Mutating a nanobody against a Pseudomonas antitoxin domain

A tryptophan, with its broad double ring, is the most distinctive residue of this largely helical site. It belongs to the target, an antitoxin Xre/MbcA/ParS toxin-binding domain-containing protein from Pseudomonas.

Target sequence: MHLCVEFRENKIDKQVLEAATSLFGGDKQKALNWLNSPARALGGVKPVDASTNDVLLLINRLEYGVLQ

The binder is a 126-residue nanobody with three binding loops, CDR1, CDR2 and CDR3.

Starting sequence: QVQLVETGGGLVQPGGSLRLSCTASGFTSSISAMRWVRQAPGKGLEWLSGIRVYSGTTTYADSVKGRFTISRDNAKNTLYLQMNSLQPDDTAVYFCAATTVSFGSDGLYLVREVYWGQGTQVTVSS

Predicted structure:
């Protein structure tokens, strides 16, 4: 059992954490909650377990929609 | 209560410049990102530029890169588009849009909403 949540947070890609924090308007706690929750857009995978590129593309789609 | 109001459109000669503004009001959720989109007569919507509100990160469509600059004044909750070197093909209605992202009442699902302004006309003609 791991009791140090801070160590798991420090293993999140900084680029993903910054983009997710921005997605939630600067609310890091909401970002961390979303990053650790299964996402339908990722086939039920948590964003923390998905590739950085897949998560950044998802965030961009959530912010701007599908760019043409 | 939620409003996006665009201003600054008008008639300008080829080669001229305009600065569009979009003031956001009445939002109860944090705005995640804002963008500019235009619609030329008889055409579909064209995405131009976006800004992430918290980080300030900007993105541009190739068609306007180098000529248009998006910016935001956080204190005034106002989005800007500086448009330089305008040509007749830039004639369109310019819309501001904002995306909010939050969780539902129980925190069980993501709620994403997009809000649009009424648009402001830009006409580039001799």
């Amino acid at each position: 059992m791991h009791l140090c949540v801070e160590f798991r947070e420090n293993k999140i890609d900084k680029q993903v954490l910054e983009a997710a924090t921005s997605l939630f308007g600067g609310d890091k706690q909401k970002a961390l909650n979303w990053l650790n929750s299964p996402a339908r857009a990722l086939g039920g995978v948590k964003p923390v377990d998905a590739s950085t590129n897949d998560v950044l593309l998802l965030i961009n789609r959530l912010e701007y929609g599908v760019l043409q | 209560q939620v409003q996006l109001v665009e201003t600054g459109g008008g008639l300008v000669q080829p080669g001229g410049s305009l600065r569009l503004s979009c003031t956001a009001s009445g939002f109860t959720s944090s705005i995640s990102a804002m963008r500019w989109v235009r619609q030329a007569p008889g055409k579909g919507l064209e995405w131009l530029s976006g800004i992430r509100v918290y980080s300030g990160t900007t993105t541009y469509a190739d068609s306007v890169k180098g000529r248009f600059t998006i910016s935001r004044d956080n204190a005034k909750n106002t989005l800007y588009l500086q448009m330089n070197s305008l040509q007749p093909d830039d004639t369109a209605v310019y819309f501001c849009a904002a995306t909010t992202v939050s969780f539902g009442s129980d925190g069980l699902y993501l709620v994403r909403e997009v809000y649009w302004g009424q648009g402001t006309q830009v006409t580039v003609s001799s």

Numbering runs sequentially along each chain and follows no antibody scheme. All structures and binding outcomes here come from computation, not from measurement. Each mutant is made from the parent sequence, meaning the best binder design so far.

What happens with S30V/Y54T? In the binder, S30 of CDR1 only grazes target G25, while Y54 of CDR2 rests on target S22, G25 and G26.

Result: The pair is predicted to be strongly damaging, and the mutant cannot be placed reliably on the target. Glycines leave backbone exposed for a flat ring to cover, so losing the tyrosine may matter, though neither mutation is tested alone.

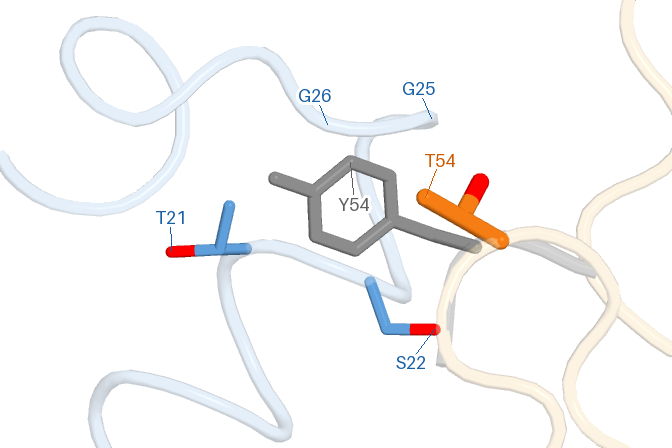
Y54T beside target T21, S22, G25 and G26, with the old side chain gray, the new one orange and target residues blue. Only one of the repeated predictions is pictured each time, with dashes for its possible hydrogen bonds; the text follows the consensus of the predictions, so the two can differ.

How does I31T/R52H fare? I31 in CDR1 has no lasting contact, whereas R52 in CDR2 forms a salt bridge with target E63 and a hydrogen bond from its backbone to target Y64.

Result: This mutant is also predicted to be strongly damaging, with no dependable binding geometry. Histidine is shorter than arginine and mostly uncharged, so a lost salt bridge is a plausible cause.

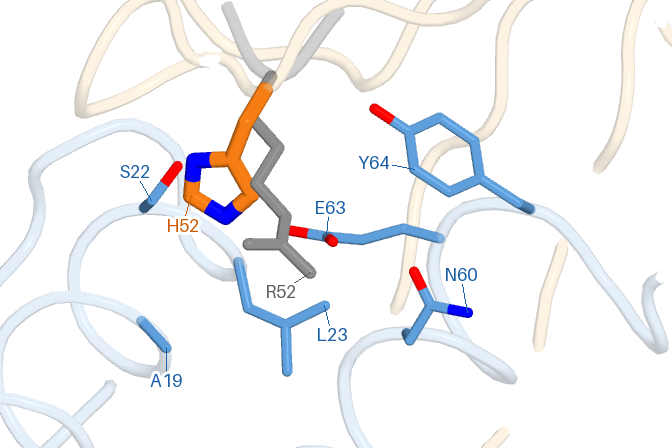
R52H, laid onto the earlier design's pose, near target N60, E63 and Y64.

What follows from G50Y/F103G? G50 in CDR2 scarcely reaches target Y64, and F103 in CDR3 sits against target F24, K30 and W34.

Result: The change is predicted to be damaging. Binder Y50 now lies on target Y64, but binder A33 and R35 lose their packing there, and G103 makes no stable contact. Uncovering the target's aromatic patch, crowding its tyrosine, or both could be responsible.

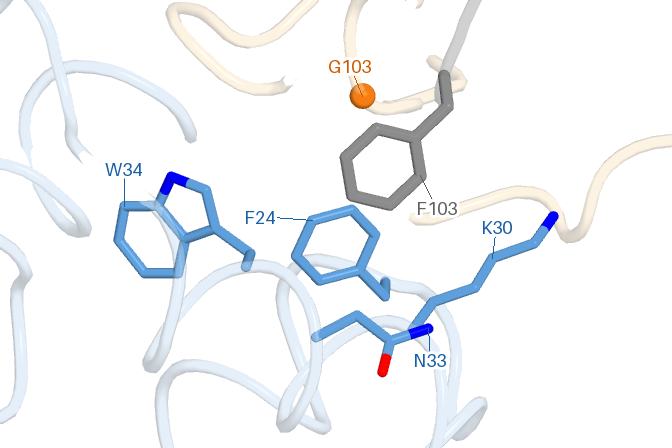
F103G with target F24, K30, N33 and W34.

What about S30R/S32N, both in CDR1? S30 lies at the edge of target G25, and S32 hydrogen-bonds to the backbone of target L23.

Result: Together they are predicted to be damaging. Both new residues bond to the target L23 backbone, and R30 leans on target G25. However, binder R35 loses its bond to target E63, and binder V101 leaves target F24, suggesting that the larger side chains unsettle the surrounding fit.

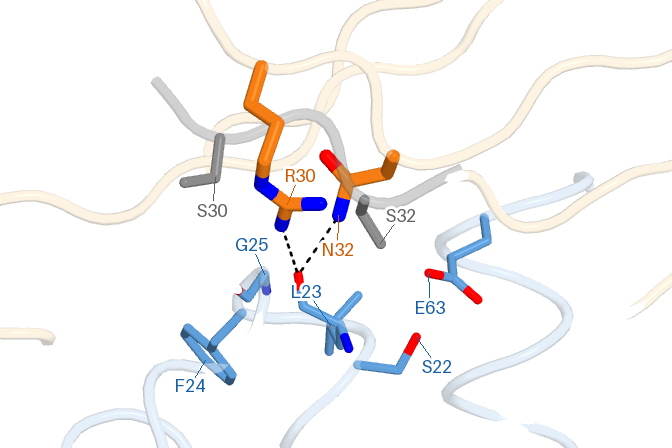
S30R and S32N near target S22, L23, F24 and G25.

How does the design respond to T57S/R112D? T57 in CDR2 just brushes target Y64, while R112 in CDR3 lies against target L62 and hydrogen-bonds to its backbone.

Result: These mutations are predicted to be damaging. Neither new residue holds a contact, and binder R35 loses its bond to target E63. Aspartate cannot donate a hydrogen bond as arginine does, and its charge probably sits poorly near that glutamate.

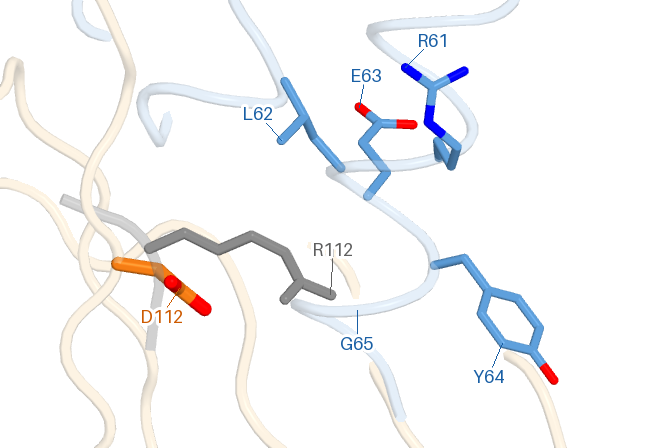
R112D beside target R61, L62, E63 and Y64.

What does S32Y/F103Y do? Binder S32 bonds to the target L23 backbone, and binder F103 covers target F24, K30 and W34.

Result: The combination is predicted to be strongly damaging, and no trustworthy complex emerges. Tyrosine may be too bulky for position 32, although an added hydroxyl on the nonpolar patch could also be costly.

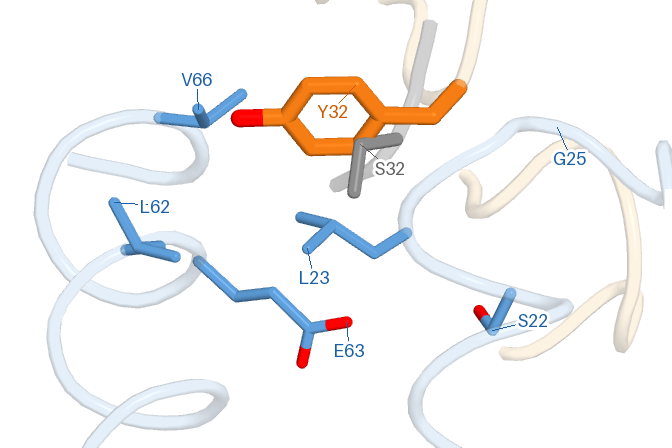
S32Y among target S22, L23, L62 and E63.

What of L108Y alone? This CDR3 leucine has no consistent contact with the target.

Result: The mutation is predicted to be tolerated, with about no change in standing. The tyrosine reaches target M1, at a chain end that may be too mobile to offer much. The parent sequence is still the starting one.

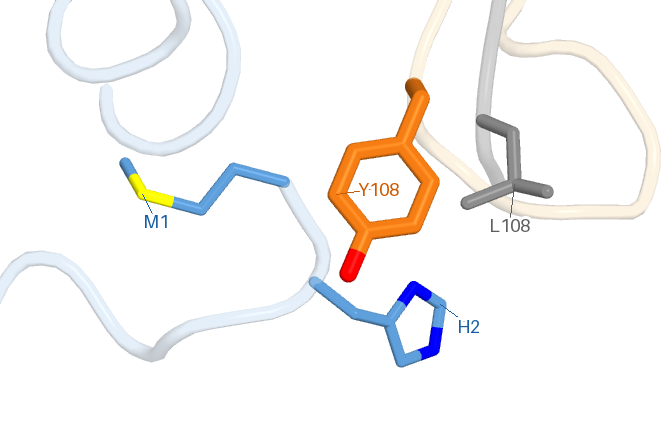
L108Y with target M1 and H2.

Where does A33V/Y109D lead? A33 in CDR1 sits against target E63 and Y64, while Y109 in CDR3 has no regular partner.

Result: The pair is predicted to be advantageous and becomes part of the parent sequence. V33 keeps alanine's contacts, and D109 forms a salt bridge with target R40, which binder D106 and L108 now engage too. This new anchor may outweigh contacts lost by binder T99 and L110, though valine could share the credit.

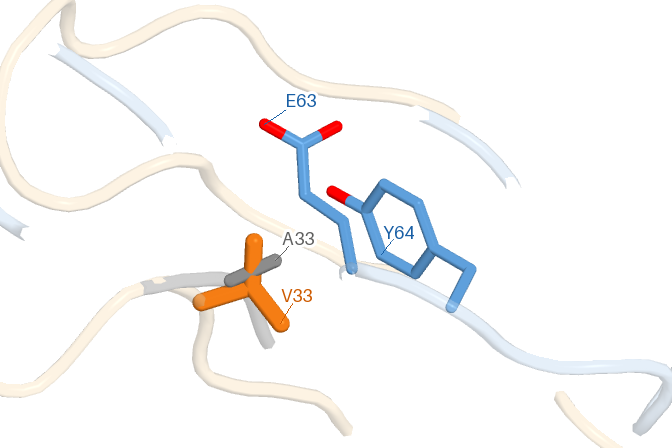
A33V against target E63 and Y64.

What does S102T/L108Y do in this background? In CDR3, S102 has no persistent contact, while L108 now touches target P38 and R40 and shares a backbone hydrogen bond with the latter.

Result: This mutant is predicted to be advantageous, and both mutations carry forward. Y108 lies on target S37 and P38, and T102 still has no stable partner. Aromatic rings pack well on proline, an opportunity the earlier L108Y apparently lacked, but threonine might also help by shaping the loop.

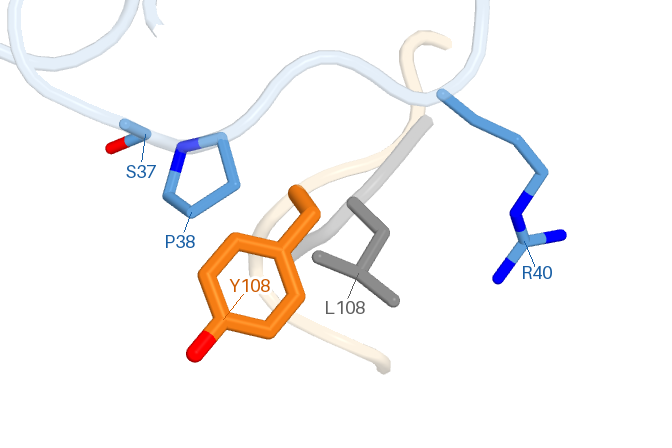
L108Y beside target S37, P38 and R40.

How does Y54D/Y108L compare? Binder Y54 spans target T21, S22, G25 and G26, and binder Y108 covers target S37 and P38.

Result: Replacing both tyrosines is predicted to be strongly damaging. L108 recovers its former contacts, D54 misses target T21, and binder F103 loses target K30. As with threonine earlier, a small polar residue at 54 seems a poor substitute for the ring, though the reversion at 108 may contribute.

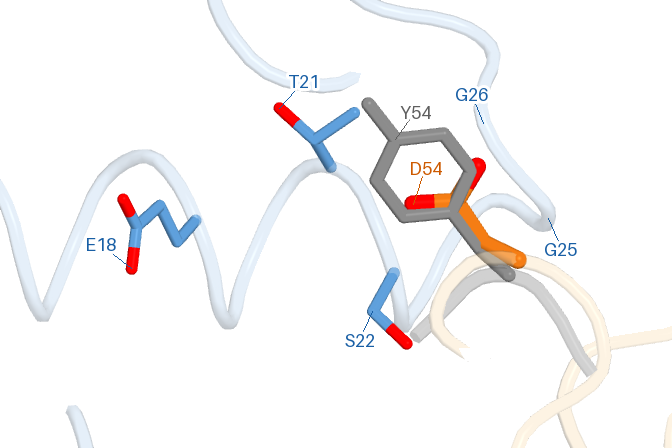
Y54D near target E18, T21, S22, G25 and G26.

What is the effect of L110P? This CDR3 leucine nestles among target F24, W34 and L62.

Result: Proline is predicted to be tolerated, neither better nor worse, and is not carried forward. It touches the same residues, which suggests that a compact nonpolar ring can do leucine's job here.

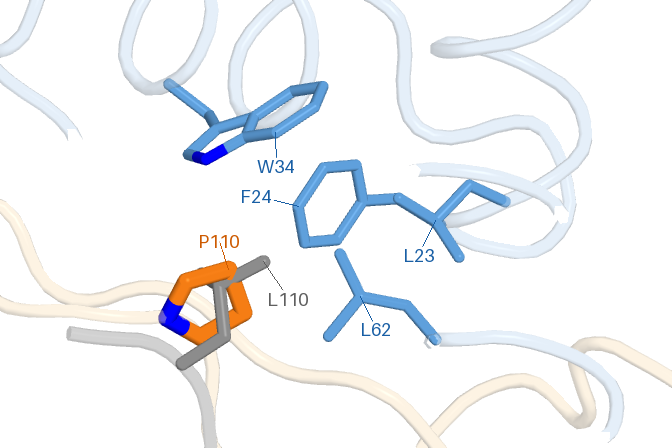
L110P among target L23, F24, W34 and L62.

What comes of G50R/V101L? Binder G50 hardly meets target Y64, and V101 in CDR3 rests on target L23 and F24.

Result: The two are predicted to be damaging. R50 packs against target Y64 and hydrogen-bonds to it, and L101 adds target L62. These gains do not explain the outcome, though either position may be short of room.

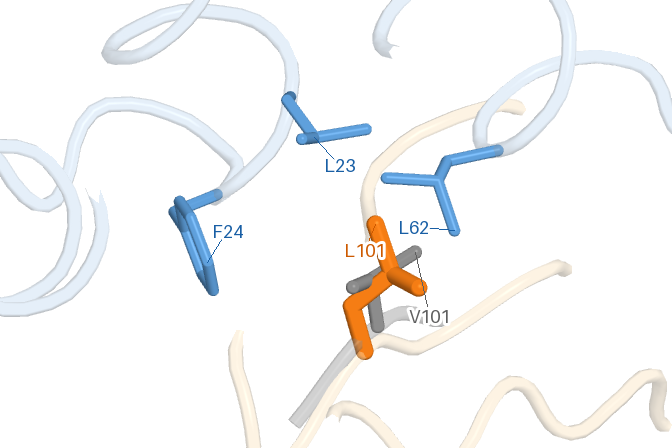
V101L with target L23, F24 and L62.

How does S30R behave by itself? In the current parent sequence, binder S30 sits against target G25.

Result: It is predicted to be advantageous and joins the parent sequence. R30 lies along target G25 and D27 and hydrogen-bonds to the backbone of target G26. A long, positive side chain plausibly suits this acidic loop. That casts suspicion on S32N in the earlier pair, although the background has changed since.

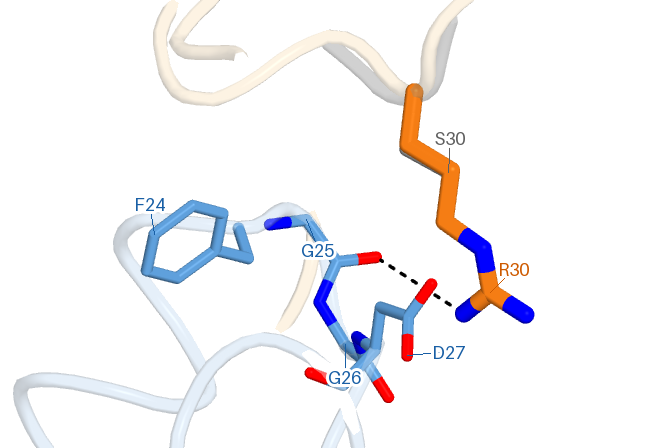
S30R beside target F24, G25, G26 and D27.

What about S32R/G50S? Binder S32 still bonds to the target L23 backbone, and binder G50 only skims target Y64.

Result: The mutant is predicted to be strongly damaging. R32 keeps the bond and presses on target L23 and F24, while S50 adds little. Binder R30 loses its hold on the target loop, so extra bulk at 32 may be displacing it.

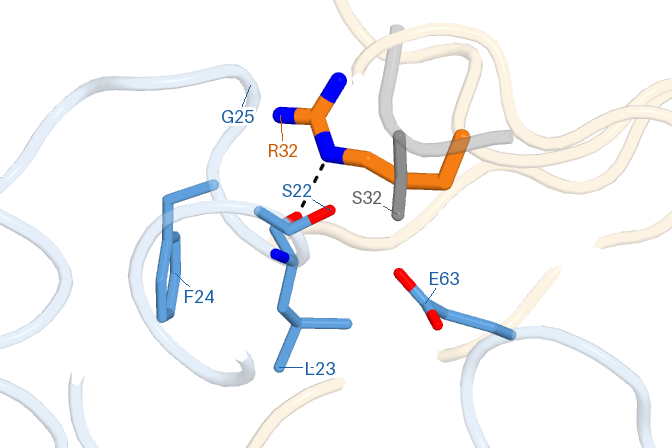
S32R near target S22, L23, F24 and G25.

What does V101M do alone? The binder's valine contacts target L23 and F24.

Result: Methionine is predicted to be strongly damaging. Like leucine, it also reaches target L62, but binder R35 and I51 lose their hydrogen bonds to target Y64. A longer side chain here probably shifts the fit elsewhere, so an added contact need not mean a better design.

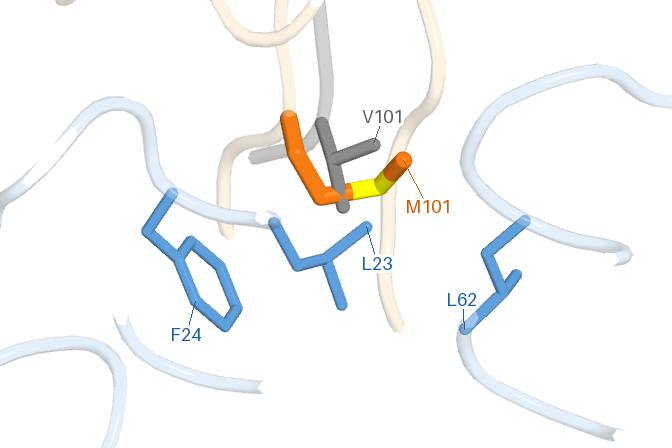
V101M against target L23, F24 and L62.

What happens when V33A/D109Y restores two starting residues? Binder V33 touches target E63 and Y64, and binder D109 pairs with target R40.

Result: The reversal is predicted to be strongly damaging. A33 keeps the same partners, but Y109 has no stable contact. The missing salt bridge is the likeliest cause, although these two positions again change together.

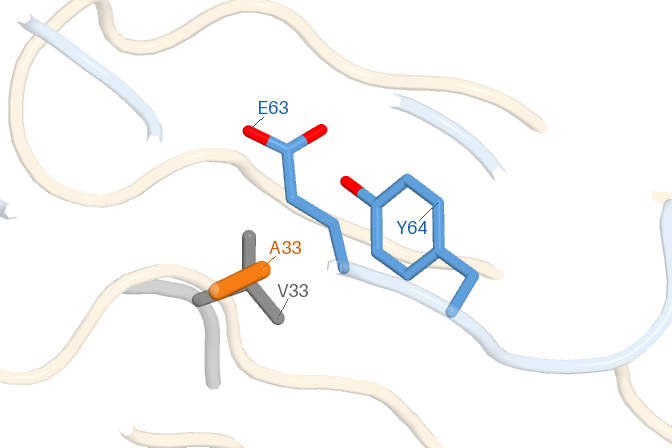
V33A with target E63 and Y64.

How does T59S/L110F turn out? T59 in CDR2 lightly touches target Y64, and binder L110 lies on target F24 and W34.

Result: This pair is predicted to be strongly damaging. S59 stays marginal, F110 trades both aromatic partners for target L62, and binder V101 and F103 lose target F24 and K30, respectively. Phenylalanine may be too large for a space that accepts leucine or proline.

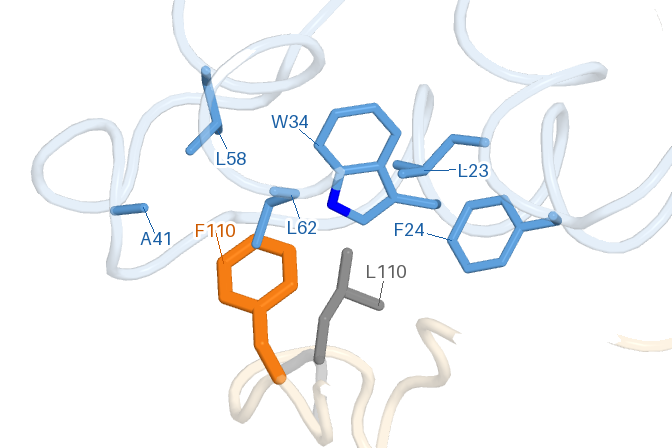
L110F among target F24, W34, L58 and L62.

The best design overall carries S30R/A33V/S102T/L108Y/Y109D, a set predicted to be strongly advantageous over the start, and its interface is modelled with confidence.

Final sequence: QVQLVETGGGLVQPGGSLRLSCTASGFTSRISVMRWVRQAPGKGLEWLSGIRVYSGTTTYADSVKGRFTISRDNAKNTLYLQMNSLQPDDTAVYFCAATTVTFGSDGYDLVREVYWGQGTQVTVSS

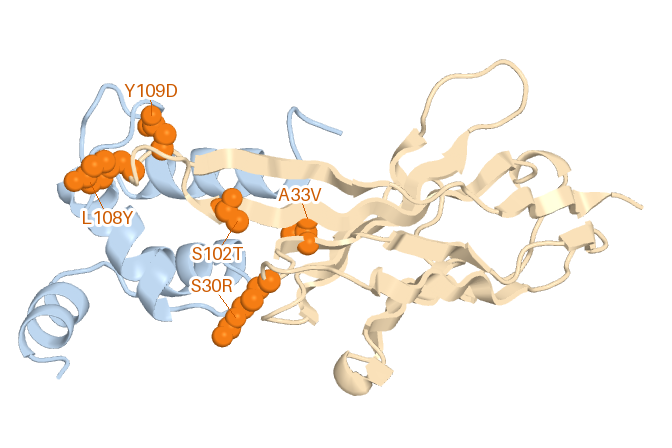
The final complex, with the target pale blue, the binder pale orange and side chains that differ from the start as orange spheres.

What, then, does this target want? Over target L23, F24 and W34, the predictions favor closely sized nonpolar binder residues: valine at 101, phenylalanine at 103, and leucine or proline at 110. Around target L62, E63 and Y64, they favor keeping binder R35, R52 and R112 for hydrogen bonds and a salt bridge, with valine at 33.

Around that core, the predictions favor arginine at binder position 30 near target D27, aspartate at 109 facing target R40, and tyrosines at 54 and 108 over the target's glycine loop and P38. Of these, only the arginine's benefit is shown by a single mutation. They favor keeping binder S32 and G50 small, and they disfavor longer side chains at 101, a bulky ring at 110, an acid at 112 and loss of the rings at 54 and 103, though most of that evidence comes from paired mutations.